Q: The target is a DUF559 domain-containing protein from Pseudomonadota: MRGADLVSTRRARHLRRVGTDAEAVLWRQLRARSLQGFKFVRQEPIGPYVVDFVCREKRLIIEVDGGQHAGDPHDRIRDAWLAERQYRVLRFWNNDVLGNTAGVLERIVATLRDDGRRTT

The starting design is a 63-residue minibinder: NEIEDYIIKQLLEISRKFRQFLKDAFVNGEESEEETLYQLELYREAFAFWIDALIEEKKRQAQ

Backbone model:
């Protein structure tokens, strides 16, 4: 086995593990109404798309993914499709979920509370 | 080709998530029967969408 092939394989495996770990960390914080009583469901299909997490009541989708670039035409089509159905999408990098879980949860809570019932 | 690769990627991702759903609902007992049925119908629709897309792309390639 050549060293370049080994290094590339280990990097790919590491990136997949980080994504799986990040999803698991976030789910532990969301499941069973653990985040201020809001119900989240993981891995839920919405039309043709399966989302990482969704709070149906607030129509809030949470996505954890580290490798995708803004500007992918498929992401824009998906986001438009979801927006037409009144969903909001929060995206977090895997490393932010793992390294700043509290900050991620604060943004989720702030978004859950800001869905048109905010007082000035 | 890029279109087919994207459709395959979507199907593989949906399959991975569906396996997780099956474990959660049927092995771990984490969902009510009502939620399980609802989710099954949602997955059927998502699979159908991408399977239909793949069929159409293969037909287009055969022209």
């Amino acid at each position: 086995m050549r060293g370049a092939d080994l290094v590339s394989t280990r990097r790919a495996r590491h990136l997949r593990r980080v994504g799986t770990d990040a999803e698991a960390v976030l789910w532990r914080q969301l499941r069973a109404r653990s985040l201020q009583g809001f119900k989240f469901v993981r891995q839920e299909p919405i039309g043709p798309y399966v989302v990482d997490f969704v709070c149906r009541e607030k129509r809030l989708i949470i996505e954890v993914d580290g490798g995708q670039h803004a500007g992918d035409p498929h992401d824009r089509i998906r986001d438009a499709w979801l927006a037409e159905r009144q969903y909001r999408v929060l995206r977090f990098w895997n490393n932010d979920v793992l390294g700043n879980t509290a900050g991620v949860l604060e943004r989720i809570v702030a978004t859950l509370r800001d869905d048109g019932r905010r007082t000035t | 080709n890029e279109i087919e690769d994207y459709i395959i990627k979507q199907l593989l991702e949906i399959s991975r998530k569906f396996r997780q759903f099956l474990k959660d609902a049927f092995v771990n007992g984490e969902e009510s029967e009502e939620e399980t049925l609802y989710q099954l119908e949602l997955y059927r629709e998502a699979f159908a969408f991408w399977i239909d897309a793949l069929i159409e792309e293969k037909k287009r390639q055969a022209q």

Where do they meet?

A: Two binder helices cover the target's strand residues Arg42 to Pro45 and Tyr49 to Val51, and the loop bearing Pro48. Target Lys39, Asp52, Arg56 and His74 border this patch. All structures and outcomes here are computed predictions, plausible but untested by experiment.

Q: Each trial mutates the best binder so far, the baseline. Would p.Asp24Thr + p.Glu30Asp + p.Leu42Glu strengthen its grip?

A: No, the predicted grip weakens. Binder Asp24 normally pairs with target Arg42, and Leu42 rests against target Glu44 and Pro45. The variant has no reliable placement, so losing that salt bridge is only a possible cause.

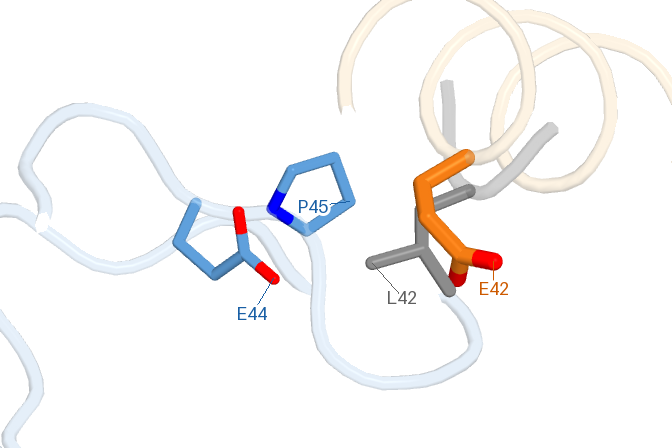
Binder p.Leu42Glu is shown with the old side chain gray, the new one orange, and target Glu44 and Pro45 blue. Each close-up shows one of several predicted models, with close polar atoms joined by dashes; the discussion ignores those that don't recur across predictions.

Q: Does p.Lys17Trp + p.Leu42Tyr + p.Ala46Ile gain or lose affinity?

A: It loses a great deal of predicted affinity. Binder Lys17 ordinarily forms a salt bridge with target Asp52, while Leu42 and Ala46 meet target Pro45 and Pro48. Three bulkier residues may crowd this face, though their arrangement is uncertain.

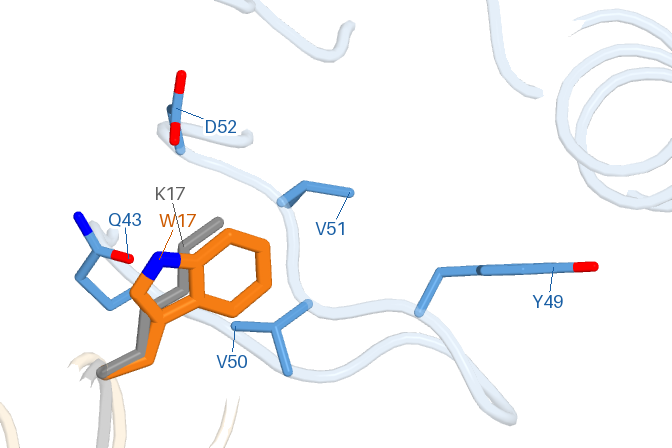
Binder p.Lys17Trp is overlaid on the baseline pose near target Gln43, Val50 and Asp52.

Q: Does p.Lys17Ser + p.Gln39Asn + p.Leu42Glu make the binder less effective?

A: No, it is predicted to be about equally effective. The binder shifts: Ser17 hydrogen-bonds to the backbone of target Gln43, Asn39 only grazes target Glu44, and Glu42 still meets target Pro45. The new bond may help offset lost contacts, including some at binder Glu35 and Tyr43. The baseline stays.

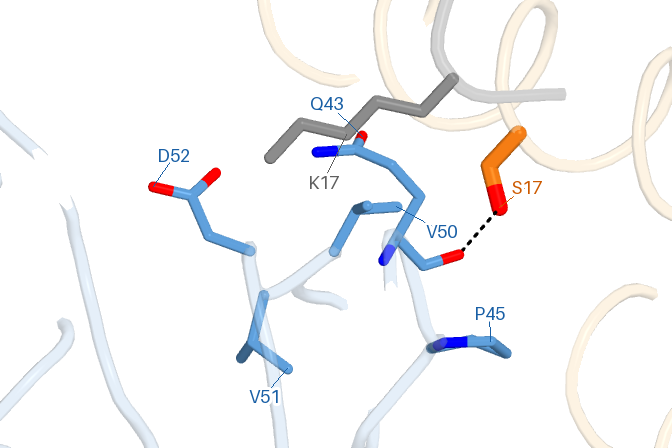
Binder p.Lys17Ser appears with target Gln43, Val50 and Asp52.

Q: Is binding lower or higher after p.Arg16Glu + p.Lys17Ile + p.Phe49Tyr?

A: Neither; predicted binding is essentially the same. Binder Ile17 keeps packing against target Gln43 and Val50, suggesting the lysine's salt bridge is dispensable here. Binder position 49 still covers target Pro48, and position 16 loses only a glancing contact with target Glu23.

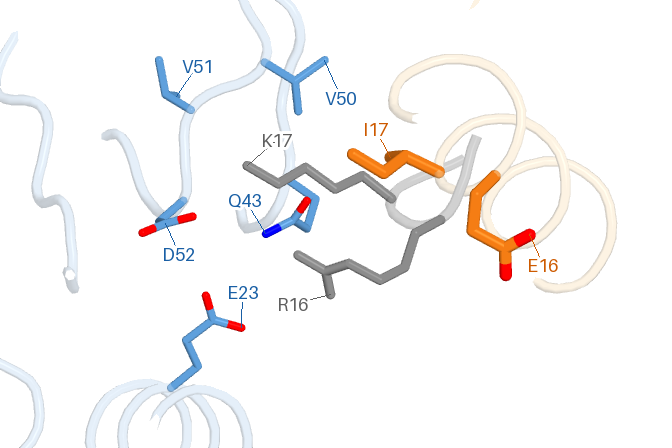
Binder p.Lys17Ile + p.Arg16Glu appears with target Glu23, Gln43, Val50 and Asp52.

Q: Up, down or flat: how does p.Glu35Trp + p.Tyr38Glu + p.Gln39Asn affect binding?

A: Flat, as modelled. Binder position 35 trades salt bridges with target Lys39 and Arg56 for packing against target Val41. Position 38 lets go of target Arg56, and 39 loses its hydrogen bond to target Glu44. The tryptophan's nonpolar contact may compensate.

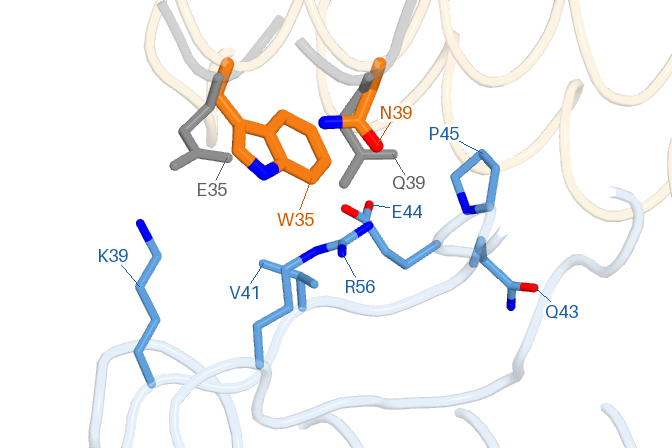
Binder p.Gln39Asn + p.Glu35Trp appears with target Lys39, Val41, Glu44 and Arg56.

Q: Would p.Lys17Asn + p.Glu30Asp + p.Tyr43Met strengthen the grip?

A: No, the predicted grip weakens sharply, leaving no clear pose. Binder Tyr43 normally lies against target Pro45 and Val50 and hydrogen-bonds to the backbone of target Gln43. Methionine lacks both ring and hydroxyl, making it a suspect, although the accompanying mutations could contribute.

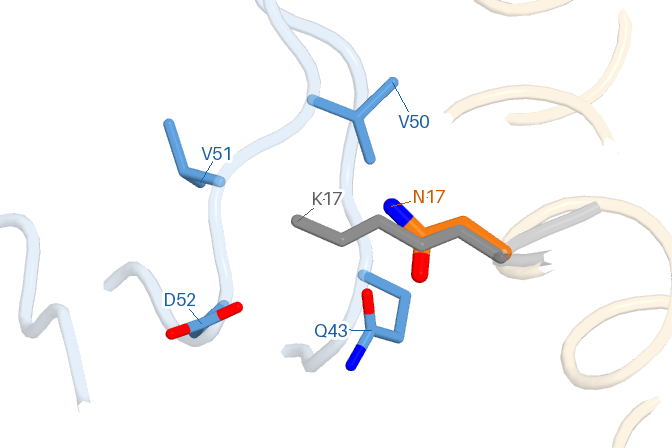
Binder p.Lys17Asn is overlaid on the baseline pose near target Gln43, Val50 and Asp52.

Q: Tell me whether p.Tyr6Asp + p.Tyr38Arg + p.Trp50Tyr gains or loses affinity.

A: It loses heavily in the prediction. In the baseline, Tyr6 touches target His74, Tyr38 touches target Arg56, and Trp50 covers target Pro48 and Tyr49, hydrogen-bonding to the proline's backbone. Three aromatic contacts change together, and without a dependable pose none can be singled out.

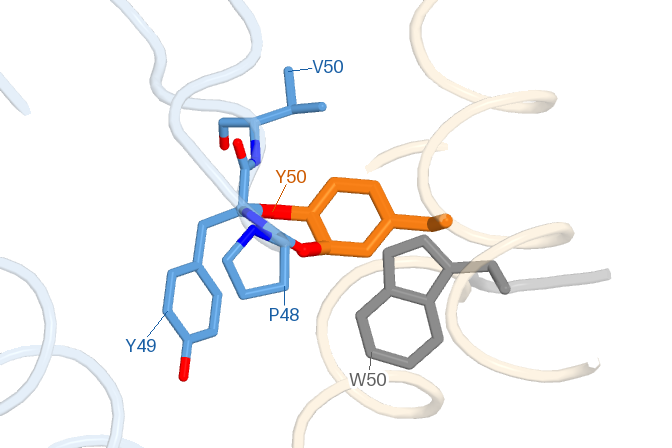
Binder p.Trp50Tyr appears with target Pro48, Tyr49 and Val50.

Q: Does p.Glu30Ser + p.Ala46Leu render the binder less effective?

A: Yes, it is predicted to be far less effective. Binder Glu30 lies in a loop without lasting target contact, whereas Ala46 sits directly against target Pro48. Leucine is plausibly too large there, although the variant cannot be placed reliably.

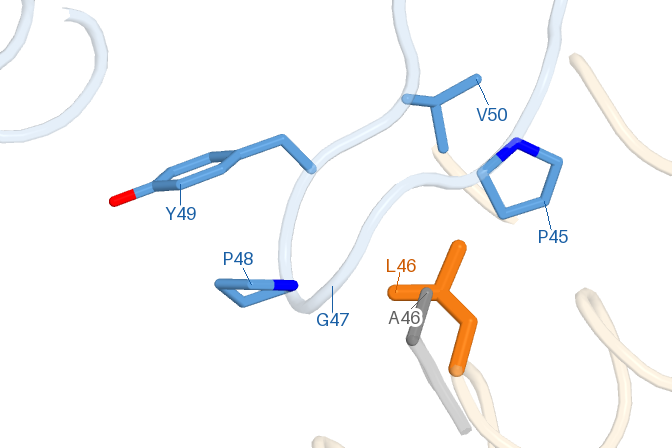
Binder p.Ala46Leu appears with target Pro45, Gly47 and Pro48.

Q: Is binding lower or higher after p.Asp24Phe + p.Leu42Ile?

A: Much lower, by prediction, and the pose is unresolved. Phenylalanine cannot replace the salt bridge to target Arg42, and isoleucine branches nearer the backbone than leucine, which may spoil the fit against target Glu44 and Pro45.

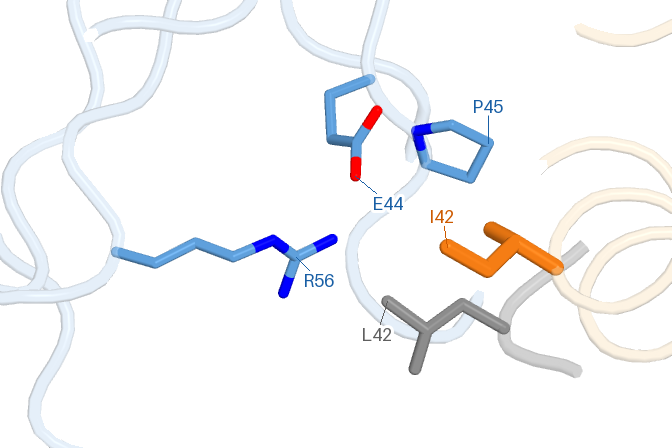
Binder p.Leu42Ile appears with target Glu44, Pro45 and Arg56.

Q: Up, down or flat for p.Glu35Tyr + p.Leu42His?

A: Far down, as computed, with no trustworthy pose. Tyrosine removes the charge that pairs with target Lys39 and Arg56, but tryptophan there is tolerated in another combination. That casts some suspicion on histidine, a polar ring replacing leucine beside target Pro45.

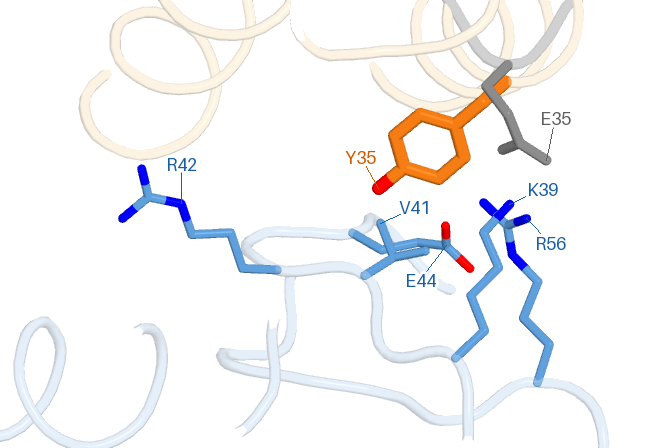
Binder p.Glu35Tyr is overlaid on the baseline pose near target Lys39, Val41 and Arg56.

Q: Would p.Tyr6Asn + p.Gln39Trp strengthen the grip?

A: No, the expected grip is far weaker. The binder gives up its ring against target His74, and a bulky indole replaces the glutamine bonded to target Glu44. Either could explain why no settled pose emerges.

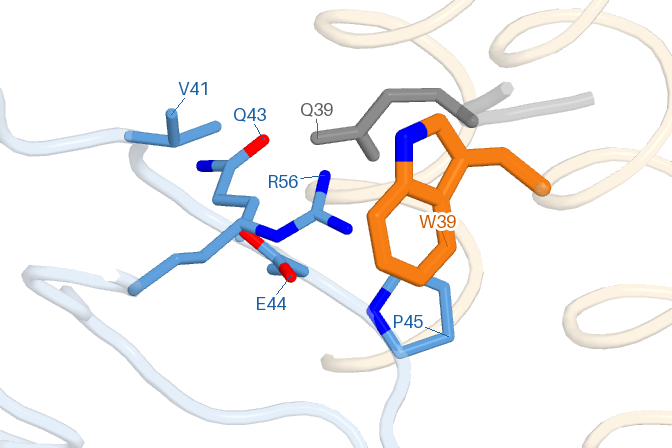
Binder p.Gln39Trp appears with target Val41, Gln43 and Glu44.

Q: Does p.Ile14Leu + p.Asn28Asp + p.Gln39Lys gain or lose affinity?

A: It gains predicted affinity and replaces the starting design as the baseline. Binder Lys39 hydrogen-bonds to the backbone of target Arg42, whereas glutamine bonds to target Glu44. Binder Leu14 keeps the packing against target Val50, Asp28 makes no lasting contact, and Lys17 loses its bond to that valine's backbone. The new lysine's reach and its charge near an acidic residue may help, but its share is not isolated.

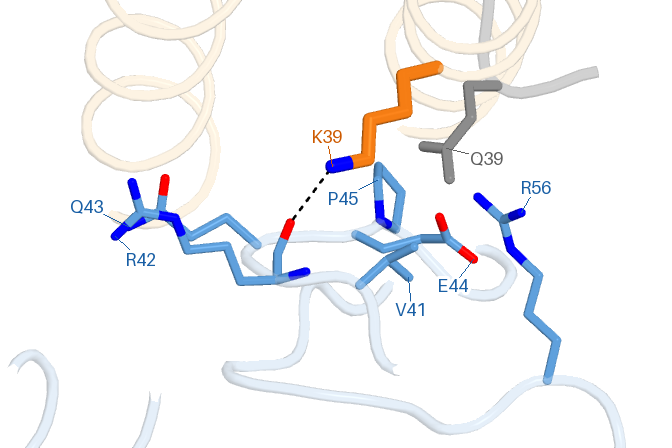
Binder p.Gln39Lys appears with target Arg42, Gln43 and Glu44.

Q: Does p.Asp28Lys + p.Leu42Phe + p.Ala46Leu make this baseline less effective?

A: Yes, far less effective in the model. Binder positions 42 and 46 both grow where they meet target Pro45 and Pro48. The new contacts are unknown, but crowding would fit the earlier losses with a larger residue at 46.

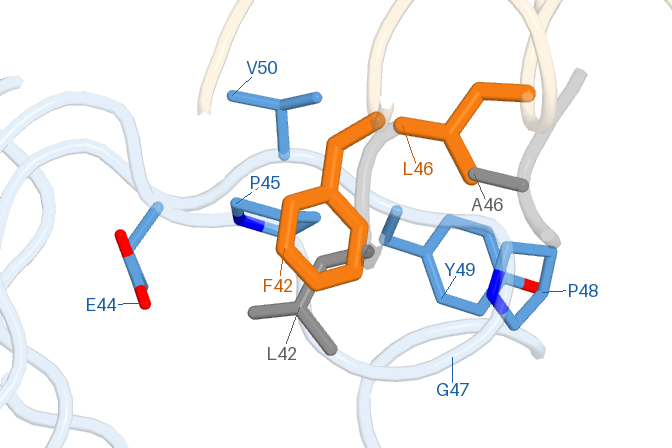
Binder p.Ala46Leu + p.Leu42Phe appears with target Glu44, Pro45 and Pro48.

Q: Is binding lower or higher after p.Lys23Tyr + p.Val27Leu + p.Leu42Phe?

A: Predicted binding is much lower, with no convincing pose. Binder Lys23 and Val27, on the first helix, have no stable target partners, so a rigid ring against target Glu44 and Pro45 seems the likelier cause.

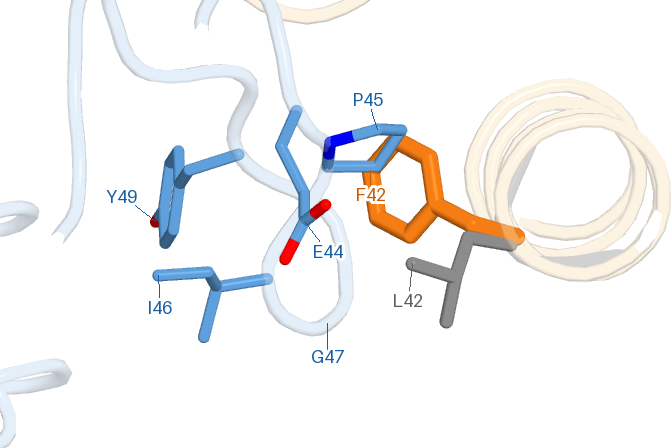
Binder p.Leu42Phe is overlaid on the baseline pose near target Glu44 and Pro45.

Q: Up, down or flat for p.Tyr6Glu + p.Glu35Lys?

A: Steeply down, as predicted. The ring facing target His74 disappears again, and binder position 35 turns positive beside target Lys39 and Arg56. Lost packing and repulsion are both plausible, though the pose is too uncertain to tell.

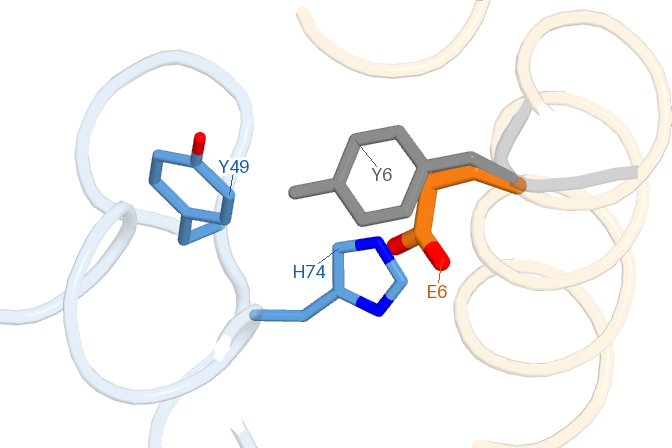
Binder p.Tyr6Glu is overlaid on the baseline pose near target Tyr49 and His74.

Q: Would p.Phe21Arg + p.Leu42Ile strengthen the grip?

A: No, the modelled grip weakens greatly, and placement is unclear. Isoleucine again alters the shape presented to target Pro45. Binder Phe21 has no regular target contact, but a charge there might disturb the binder's own helix packing.

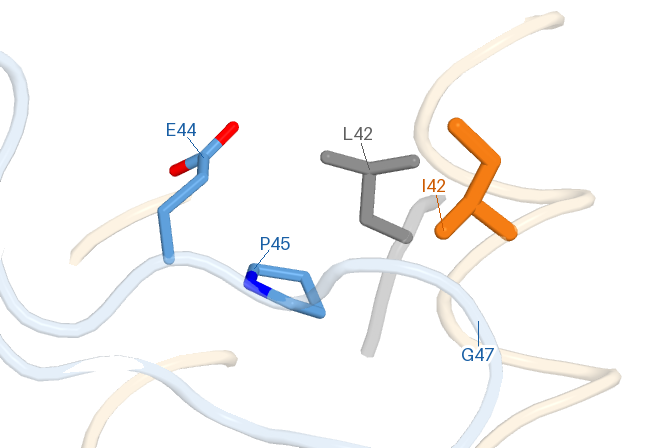
Binder p.Leu42Ile appears with target Glu44, Pro45 and Gly47.

Q: Tell me whether p.Arg19Asp + p.Tyr38Arg gains or loses affinity.

A: It gains a great deal of predicted affinity and becomes the baseline. Where tyrosine leans on target Arg56, binder Arg38 forms a salt bridge with target Glu44, which may outweigh having two arginines close together. Binder Tyr6 adds packing against target Ile77, while binder Glu35 and Leu42 release target Arg56 and Glu44, respectively.

Binder Asp19 has no persistent target contact but could contribute indirectly. The same Arg38 accompanies a large predicted loss when binder Tyr6 and Trp50 are replaced, so context appears to matter.

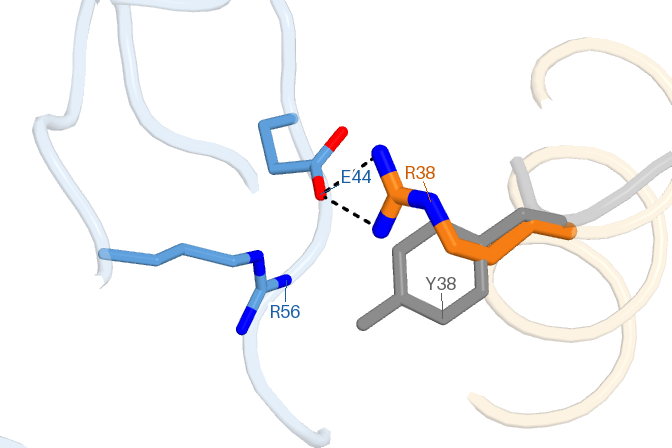
Binder p.Tyr38Arg appears with target Glu44 and Arg56.

Q: Which design is best overall?

A: The one carrying p.Ile14Leu + p.Arg19Asp + p.Asn28Asp + p.Tyr38Arg + p.Gln39Lys, with a confidently modelled interface and far better predicted binding than the start: NEIEDYIIKQLLELSRKFDQFLKDAFVDGEESEEETLRKLELYREAFAFWIDALIEEKKRQAQ

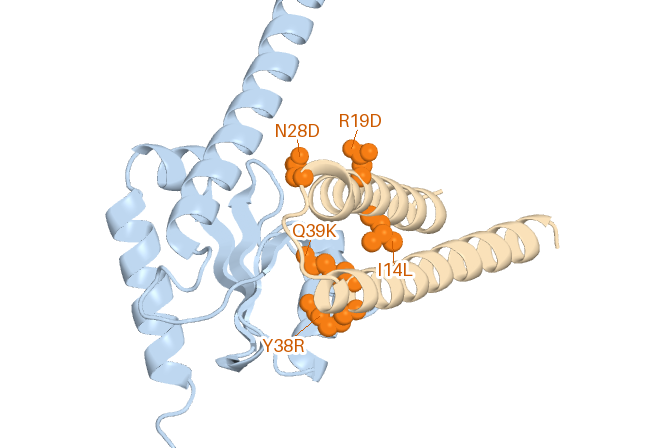
The final complex shows the target in pale blue and the binder in pale orange, with mutated side chains as orange spheres.

Q: What does this target want from a binder?

A: The predictions favor a close-fitting, largely nonpolar centre: binder Leu14 and Tyr43 on target Val50, Leu42 and Tyr43 on target Pro45, and small Ala46 with aromatic Phe49 and Trp50 around target Pro48. They also favor keeping binder Tyr6 against target Tyr49, His74 and Ile77.

Around that centre, they favor complementary polar groups: binder Arg38 for target Glu44, Asp24 for target Arg42, Lys39 for that arginine's backbone, and Lys9 for target Asp72. Binder Lys17 pairs with target Asp52, although serine and isoleucine are tolerated in some combinations.

They disfavor variants that enlarge binder Ala46, put a ring or isoleucine at 42, or replace Tyr6, Asp24, Tyr43 or Trp50. Because every trial combines mutations, each of these preferences remains an inference.